Notes on a nanobody against the antitoxin HicB

The target is the antitoxin HicB from Hyphomicrobiales, and the binder is a nanobody.

Target sequence: MMQSYPIRLTPDDNGTLLATAPDIPEVATFGDDAAYAAAHAADAIVTALRGRIARREPVPPPSPVGDGPSAVLATSDALKIALYEAMRADGIGKAELARRLQCHLPQIDRLLDLNHESKLEALETALRAVGRAIDVSVILAA
Starting nanobody sequence: QVQLVETGGGLVQPGGSLRLSCTASGFGGSIDIMTWYRQAPGKQRELVAVISSEKDRKNYTDSVRGRFTISRDNTKNMVYLQMNSLKPEDTAVYYCNVNYLGSWGQGTQVTVSS

The predicted pose of the binder on its target:
């Protein structure tokens, strides 16, 4: 489950909310209310994870959210993280993925870059190249 | 390349004070969030204090609230932690961070013992 990270919301002295992410200790940001704090936390989480991916570090899986507040990542970011973690699990480097996809390293860099907008087809093809398939569920929004 | 350099740690008696400083260099954009974390032996790194680019917005973990004060100098990209009424449980390596970086400096050791 790579799409929602639990967050902790703590009031500050000025009535805004500090948002932290227990799974990603470097995340700390502010919002004027719970919705803004959660949105800012999602952006902060993407920024932090982009840094971890660039340093070839593990992306921590999200802890269960339950009924508490969470930061929801975009589906494309979740797929890029899944691709990255599949590569790590199987020992597949960027050069090897580039060979499997018959493309060049900069294209792999973009697929793994959470700041870059990649097409769903490209992410699906890359995931298949590392032995993964996407399973999609659509649920009622809260 | 971002560099984080923490200074100001040391050995102090309970009830004493220390002032930590951190310089962030090599950052290619504006720094919105600056933080202090600490890590005691055998424990996970924990948030201590956070300050936004608007200096009025600060927060602290409960165990240091009222004793520690975070501040920043935006022209020098520096963040400070004034630590008063120090307790043995404040003993840790202290790290600063900016804009959610997952990379860390060497940290500065704070030791509070009698």
């Amino acid at each position: 489950m790579m799409q929602s990270y639990p967050i902790r919301l703590t009031p500050d002295d000025n009535g805004t909310l500090l948002a932290t992410a227990p799974d990603i200790p470097e995340v700390a940001t502010f919002g004027d209310d719970a919705a803004y704090a959660a949105a800012h936390a999602a952006d902060a989480i993407v920024t932090a994870l982009r840094g971890r991916i660039a340093r070839r570090e593990p992306v921590p899986p999200p802890s269960p959210v339950g009924d508490g507040p969470s930061a929801v990542l975009a589906t494309s970011d979740a797929l890029k993280i899944a691709l990255y973690e599949a590569m790590r699990a199987d020992g597949i480097g960027k050069a090897e993925l580039a060979r499997r996809l018959q493309c060049h390293l900069p294209q792999i860099d973009r697929l793994l870059d959470l700041n870059h907008e990649s097409k769903l087809e490209a992410l699906e093809t890359a995931l298949r190249a590392v032995g993964r398939a996407i399973d999609v569920s659509v649920i009622l929004a809260a | 390349q971002v560099q984080l350099v923490e200074t100001g740690g040391g050995l102090v008696q309970p009830g004493g004070s220390l002032r930590l400083s951190c310089t962030a260099s090599g950052f290619g954009g504006s720094i919105d969030i600056m933080t202090w974390y600490r890590q005691a032996p055998g424990k996970q790194r924990e948030l201590v204090a956070v300050i936004s680019s608007e200096k009025d917005r600060k927060n602290y973990t409960d165990s240091v609230r009222g004793r520690f004060t975070i501040s920043r100098d935006n022209t020098k990209n520096m963040v400070y932690l004034q630590m008063n009424s120090l307790k043995p449980e404040d003993t840790a390596v202290y790290y600063c961070n900016v804009n959610y970086l997952g990379s860390w400096g060497q940290g500065t050791q704070v030791t509070v013992s009698s």

Every structure and every binding outcome described here was computed by a model, and none was measured in a laboratory. Residues are numbered sequentially along each chain as shown, not by an antibody numbering scheme.

The first design made two edits to the starting nanobody, V50Y+S103D, one in CDR2 and one in CDR3. Together they are expected to reduce affinity greatly, so the starting sequence stayed as the reference. In that reference, the binder's V50 lay against the target's L18 and F30, a greasy pair, while the binder's S103 made only light contact with the target's R55. With both edits in place, the model no longer settled on a reliable placement, so there are no new contacts to read. A likely reason is that tyrosine is much bulkier than valine and may not fit where V50 sat. An aspartate near an arginine looks reasonable on charge alone, but the two edits were not tested apart.

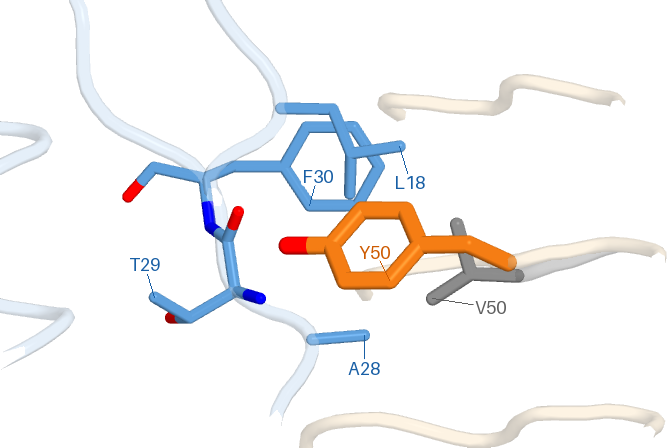
V50Y in close-up, laid onto the earlier design's pose, with the old side chain in gray, the new one in orange, and the target's L18, A28, T29 and F30 in blue. Dashes in these pictures mark polar contacts in a single prediction; only those that persist from model to model count as bonds in the text.

The second design carried a single CDR3 edit, Y100→N. It is expected to enhance affinity, and it became the new reference. The binder's Y100 had hydrogen-bonded to the target's T29 and rested against T29, A44 and T47. The smaller N100 hydrogen-bonded instead to the backbone of the target's A28 and kept only A44 as a packing partner. Nearby, the backbones of the binder's L101 and G102 each gained a hydrogen bond to the target's R55. The inference is that a compact polar side chain lets this part of CDR3 sit closer to the target than a large ring does.

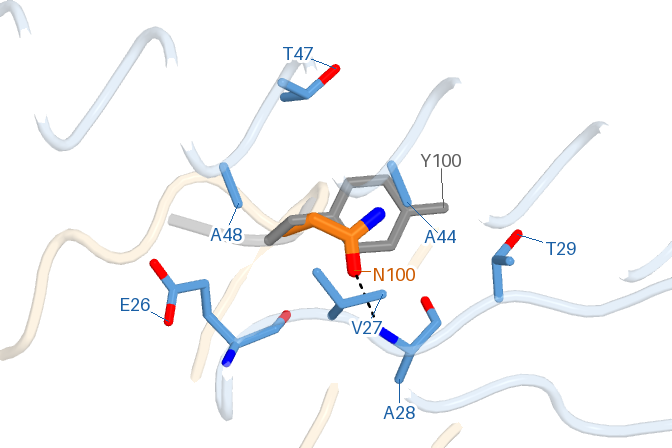
Y100N in close-up, with the target's E26, V27, A28, T29, A44, T47 and A48.

Next came I31Y+G102F, pairing a CDR1 edit with a CDR3 edit. The pair is expected to enhance affinity, and the design replaced the reference. Position 31 had no steady contact with the target before or after the change. At position 102, glycine had offered only a backbone hydrogen bond to the target's R55. F102 kept that bond and also packed against the target's E26, G51, R52, R55 and E57, although the backbone bond from the binder's L101 to R55 was lost. The added aromatic surface may have helped, but without a test of each edit alone, the credit stays with the pair.

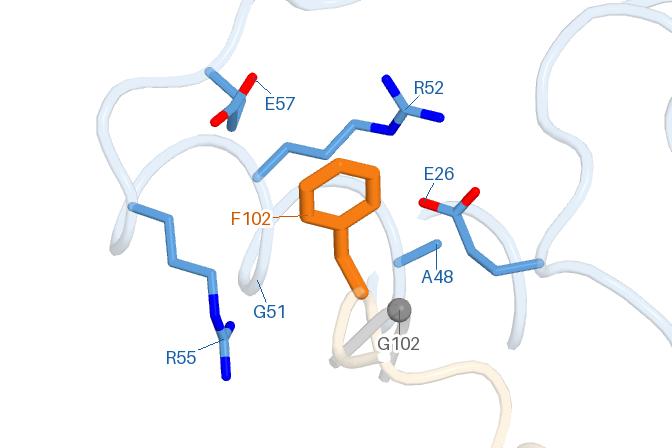
G102F in close-up, with the target's E26, A48, G51, R52, R55 and E57.

The following design returned to position 100 with N100→Y, this time in the newer background. The edit is expected to reduce affinity greatly, and the reference was kept. There, the binder's N100 had been in contact with the target's V27 and A44 and had hydrogen-bonded to the backbone of A28. With tyrosine, the model gave no dependable placement at all. Because this was a single edit, it isolates the position: asparagine was favored over tyrosine in two different backgrounds. Size is again the plainest inference, since the ring probably does not fit beside the remodeled loop.

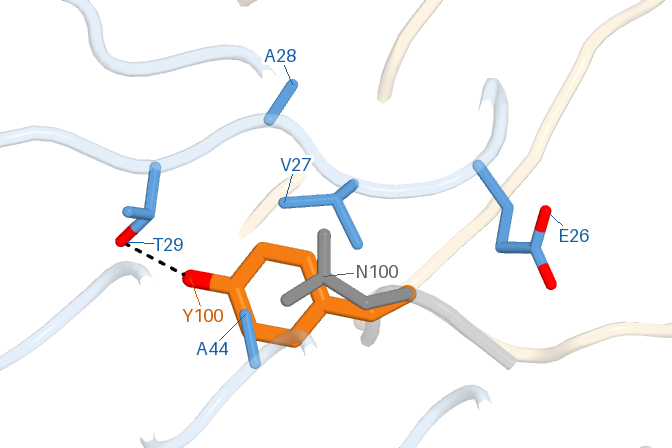
N100Y in close-up, with the target's E26, V27, A28, T29 and A44.

In CDR2, the next design changed N59→W. Enhanced affinity is expected, and W59 was carried forward in the reference. The binder's N59 had hydrogen-bonded to the backbone of the target's T10 and packed against L18 and F30. W59 still packed against L18 and F30, added D12, and hydrogen-bonded to T10 and to the backbone of P11. Elsewhere, the binder's R65 gained a salt bridge with the target's D13, while the binder's Y37 lost its packing against E26. Tryptophan probably suits this spot because its broad aromatic surface covers the greasy L18 and F30 while its side chain can still hydrogen-bond.

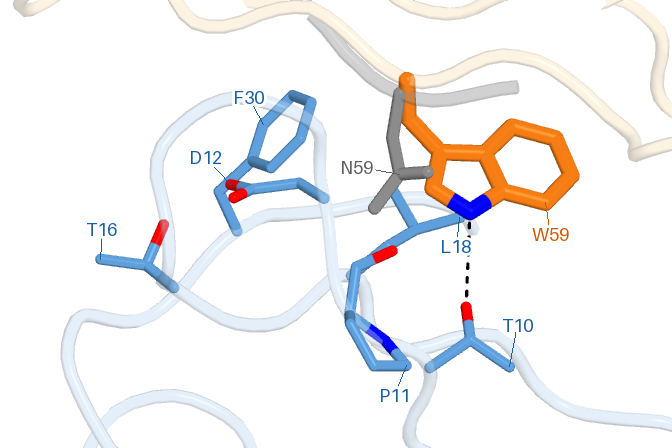
N59W in close-up, with the target's T10, P11, D12, T16, L18 and F30.

Then T35V+F102L was tried, with one edit in CDR1 and one in CDR3. This combination is expected to reduce affinity, so the reference did not change. Position 35 made the same light contact with the target's A28 either way. L102 held on to the target's E26 and R52 and to the backbone hydrogen bond with R55, but gave up its packing against G51, R55 and E57. The binder's W104 also lost its contact with E26. Leucine is smaller than phenylalanine and has no ring, which may account for the thinner contact, though the two edits were not separated.

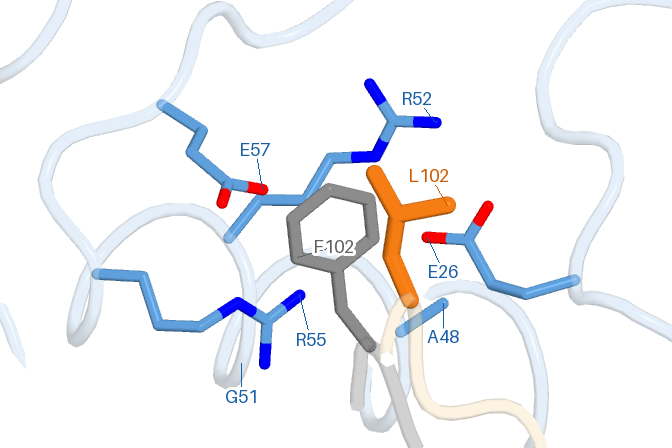
F102L in close-up, with the target's E26, A48, G51, R52, R55 and E57.

The CDR3 edit L101→E followed. Essentially no change in affinity is expected, and the reference stood. Both leucine and glutamate only grazed the target's E26 and T47, and the one other difference was a new contact between the binder's V50 and the target's A28. A side chain this lightly engaged probably has little influence, even when a greasy residue is swapped for a charged one.

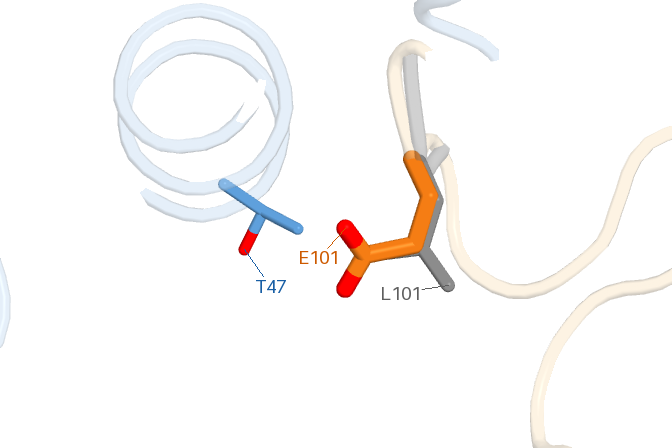
L101E in close-up, with the target's T47.

Another CDR2 design made the edit E54→D. Affinity is expected to stay about where it was, and the reference was kept. Neither side chain had a steady contact with the target. The edit also preserves the negative charge and only shortens the side chain, so a neutral prediction is unsurprising.

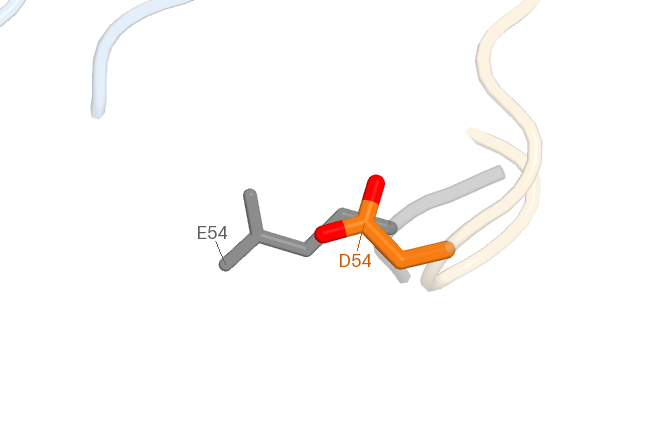
E54D in close-up, where no target residue is close enough to be drawn.

Two positions along, D56→G removed both a side chain and a negative charge. Here too, the model expects no real difference in affinity, and the reference carried on unchanged. The binder's D56 had touched the target's N14 only lightly, and G56 did the same. The charge was apparently doing little work at this spot.

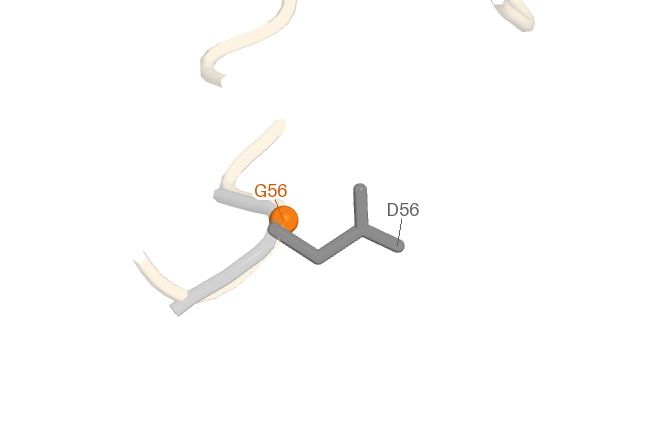
D56G in close-up, where no target residue is close enough to be drawn.

The next design combined V50P+F102L, in CDR2 and CDR3. It is expected to reduce affinity, and the reference remained in place. P50 still packed against the target's L18 and F30, as valine had. L102 kept R52, R55, E57 and its backbone hydrogen bond to R55, but lost E26 and G51. This is the second pair containing F102L with a reduced prediction, and the smaller side chain may again be part of the reason. Since each pair had a different partner edit, that remains a suspicion, not a demonstration.

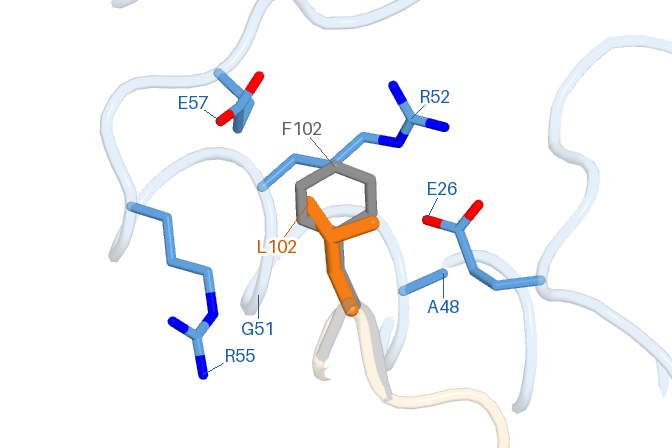
F102L in close-up, with the target's E26, A48, G51, R52, R55 and E57.

Position 103 was edited alone in the following design, S103→G. No meaningful change in affinity is expected, and the reference was retained. The serine had made slight contact with the target's R55, and glycine made no steady contact. Losing so small an interaction probably costs little.

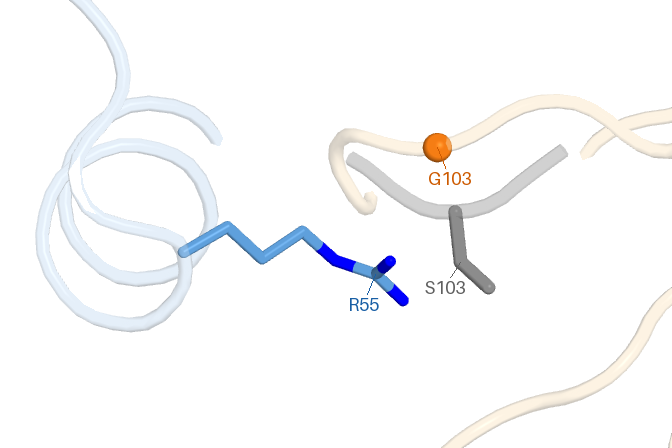
S103G in close-up, with the target's R55.

After that came I51F+F102G, in CDR2 and CDR3. The pair is expected to enhance affinity, and it became the reference. F51 grazed the target's F30 much as I51 had. G102 gave up all the packing of F102 and kept only the backbone hydrogen bond to R55. Around them, the binder's V50 gained the target's A28, W104 gained P25, and the backbone of L101 regained a hydrogen bond to R55, while I33 lost its packing against F30. The contacts do not clearly explain the gain. They do show that a large ring at position 102 is not indispensable, and the edits were never tested apart.

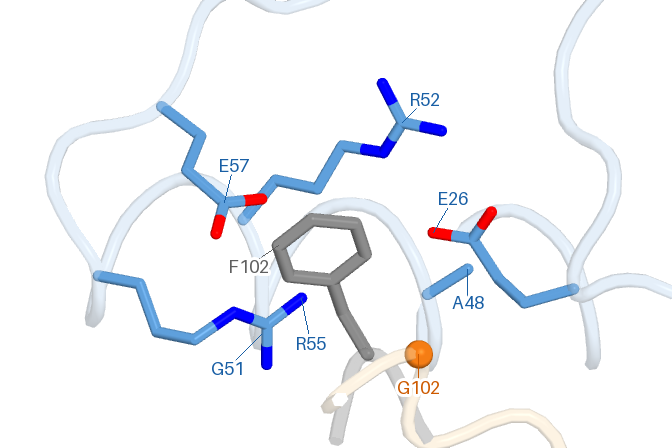
F102G in close-up, with the target's E26, A48, G51, R52, R55 and E57.

Three edits came together in the next design, S52G+G102P+S103N. As a set they are expected to enhance affinity, and all three were carried into the reference. In CDR2, S52 had packed against the target's F30, and G52 only brushed it. In CDR3, P102 packed against the target's G51 and R52 but lost the backbone hydrogen bond to R55, and N103 touched R55 as lightly as serine had. The binder's I33 returned to F30, N100 added a hydrogen bond to the backbone of E26, and the backbone bond from L101 to R55 disappeared. Proline may help by offering a small nonpolar surface without the bulk of phenylalanine, but no single edit can claim the result.

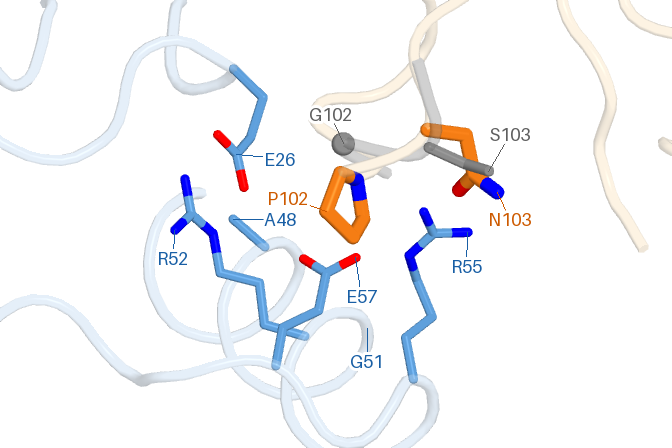
G102P and S103N in close-up, with the target's E26, A48, G51, R52, R55 and E57.

CDR3 then received two tyrosines, N99Y+N103Y. The outcome expected is reduced affinity, and the reference was left as it was. Y99 met the target's T47 as lightly as N99 had, whereas Y103 now packed against R55. The binder's P102 also gained packing against E26 and a backbone hydrogen bond to R55. More contacts therefore came with a poorer prediction, and the contacts themselves do not say why.

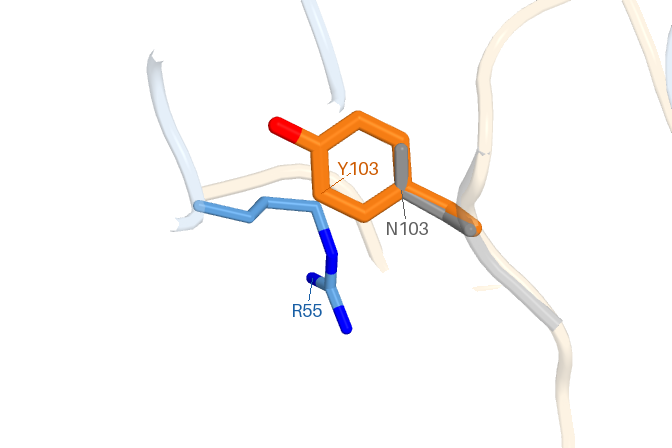
N103Y in close-up, with the target's R55.

Two CDR2 edits followed, V50D+R57I. The model expects them to reduce affinity greatly, and the reference was unchanged. The binder's V50 had been packing against the target's L18, A28 and F30. The binder's R57 had packed against N14 and F30 and formed a salt bridge with the target's D32. No reliable placement survived the edits. The chemistry suggests two possible faults: a charged aspartate set against a greasy patch, and a greasy isoleucine that cannot pair with an acid. Their shares cannot be divided.

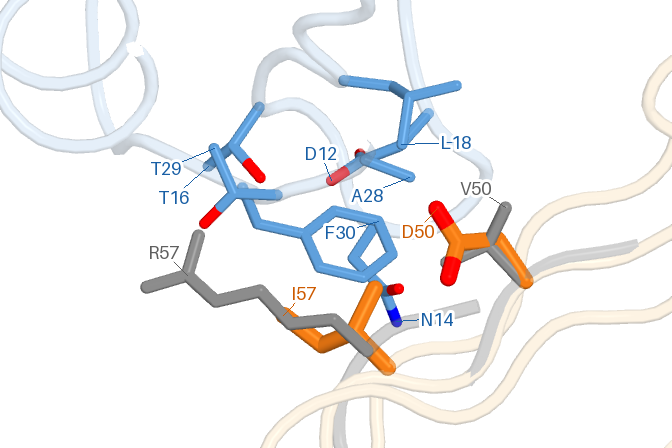
R57I and V50D in close-up, laid onto the earlier design's pose, with the target's D12, N14, T16, L18, A28, T29 and F30.

The next design joined G52A+R57F+N99A. Affinity is again expected to fall greatly, so the reference held. A52 packed against the target's F30, and A99 still grazed T47. F57 found the target's D12, T16, L18 and F30 but could not replace the salt bridge to D32. The binder's I33 and K55 gained contacts with T29 and F30 respectively. Against that, V50 lost A28 and F30, and K58 lost its backbone-to-backbone hydrogen bond with D13. Losing the positive charge at position 57 is a plausible contributor, with the caveat that three edits changed at once.

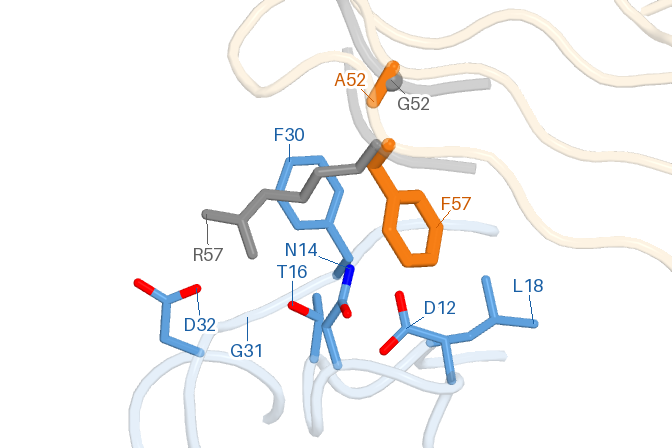
R57F and G52A in close-up, with the target's D12, N14, T16, L18, F30, G31 and D32.

The design after that combined W59N+P102G, in CDR2 and CDR3. The pair is expected to reduce affinity, and the reference was not replaced. N59 kept the target's L18 and F30 but lost the contact with D12 and the hydrogen bond to T10. G102 exchanged its packing against G51 and R52 for a backbone hydrogen bond to R55, and both the L101 backbone and N103 gained hydrogen bonds to R55 as well. Meanwhile, the binder's K58 lost its backbone hydrogen bonds to D13 and N14, and R65 lost its salt bridge with D13. The smaller side chain at 59 probably covers the target less well, in line with the earlier single edit there, though the change at 102 may also have contributed.

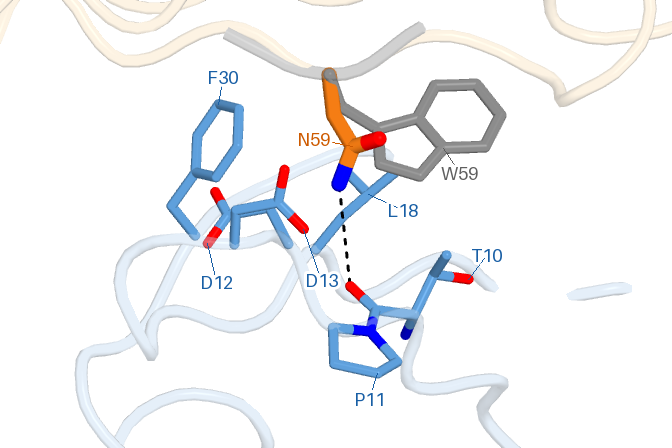
W59N in close-up, with the target's T10, P11, D12, D13, L18 and F30.

That was the last trial, so the best design overall is the reference built up through S52G+G102P+S103N. It differs from the start by I31Y, I51F, S52G, N59W, Y100N, G102P and S103N, and its affinity is expected to be greatly enhanced over the starting nanobody.

Final nanobody sequence: QVQLVETGGGLVQPGGSLRLSCTASGFGGSYDIMTWYRQAPGKQRELVAVFGSEKDRKWYTDSVRGRFTISRDNTKNMVYLQMNSLKPEDTAVYYCNVNNLPNWGQGTQVTVSS

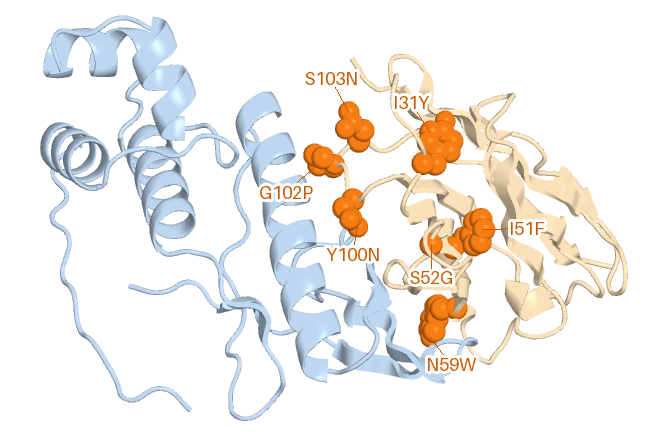
The whole final complex, with the target in pale blue, the binder in pale orange, and the side chains that differ from the start as orange spheres.

What does this target want from a binder? First, the predictions favor nonpolar side chains over its greasy patch of L18, A28 and F30. In the final design, the binder's V50, I33 and W59 fill that role. Position 59 has the clearest support, because tryptophan was favored over asparagine in a single-edit test. Position 50 seems to want a modest nonpolar residue: tyrosine, aspartate and proline all appeared in designs with reduced predictions, though always alongside other edits.

Second, the target's acids call for positive charge. The binder's R57 and K55 form salt bridges with D32, and R65 forms one with D13. Replacing R57 with isoleucine or phenylalanine went with large predicted losses, again in combination with other edits, so keeping the arginine is the cautious choice.

Third, position 100 in CDR3 favors a small polar side chain. Asparagine there reaches the backbone of E26 and A28 and rests against A44, and tyrosine is the residue to avoid, as single edits in both directions indicate.

Position 102 is less settled. Phenylalanine, glycine and proline each appeared in a favored combination, while leucine appeared only in disfavored ones. Proline, set against G51 and R52, is the choice in the final design. Positions 54, 56, 101 and 103 tolerated the single edits tried, so they look like poor places to seek large gains, although tyrosines at 99 and 103 together were disfavored. Finally, a longer list of contacts did not always bring a better prediction, so contacts are best read as clues to be checked one edit at a time.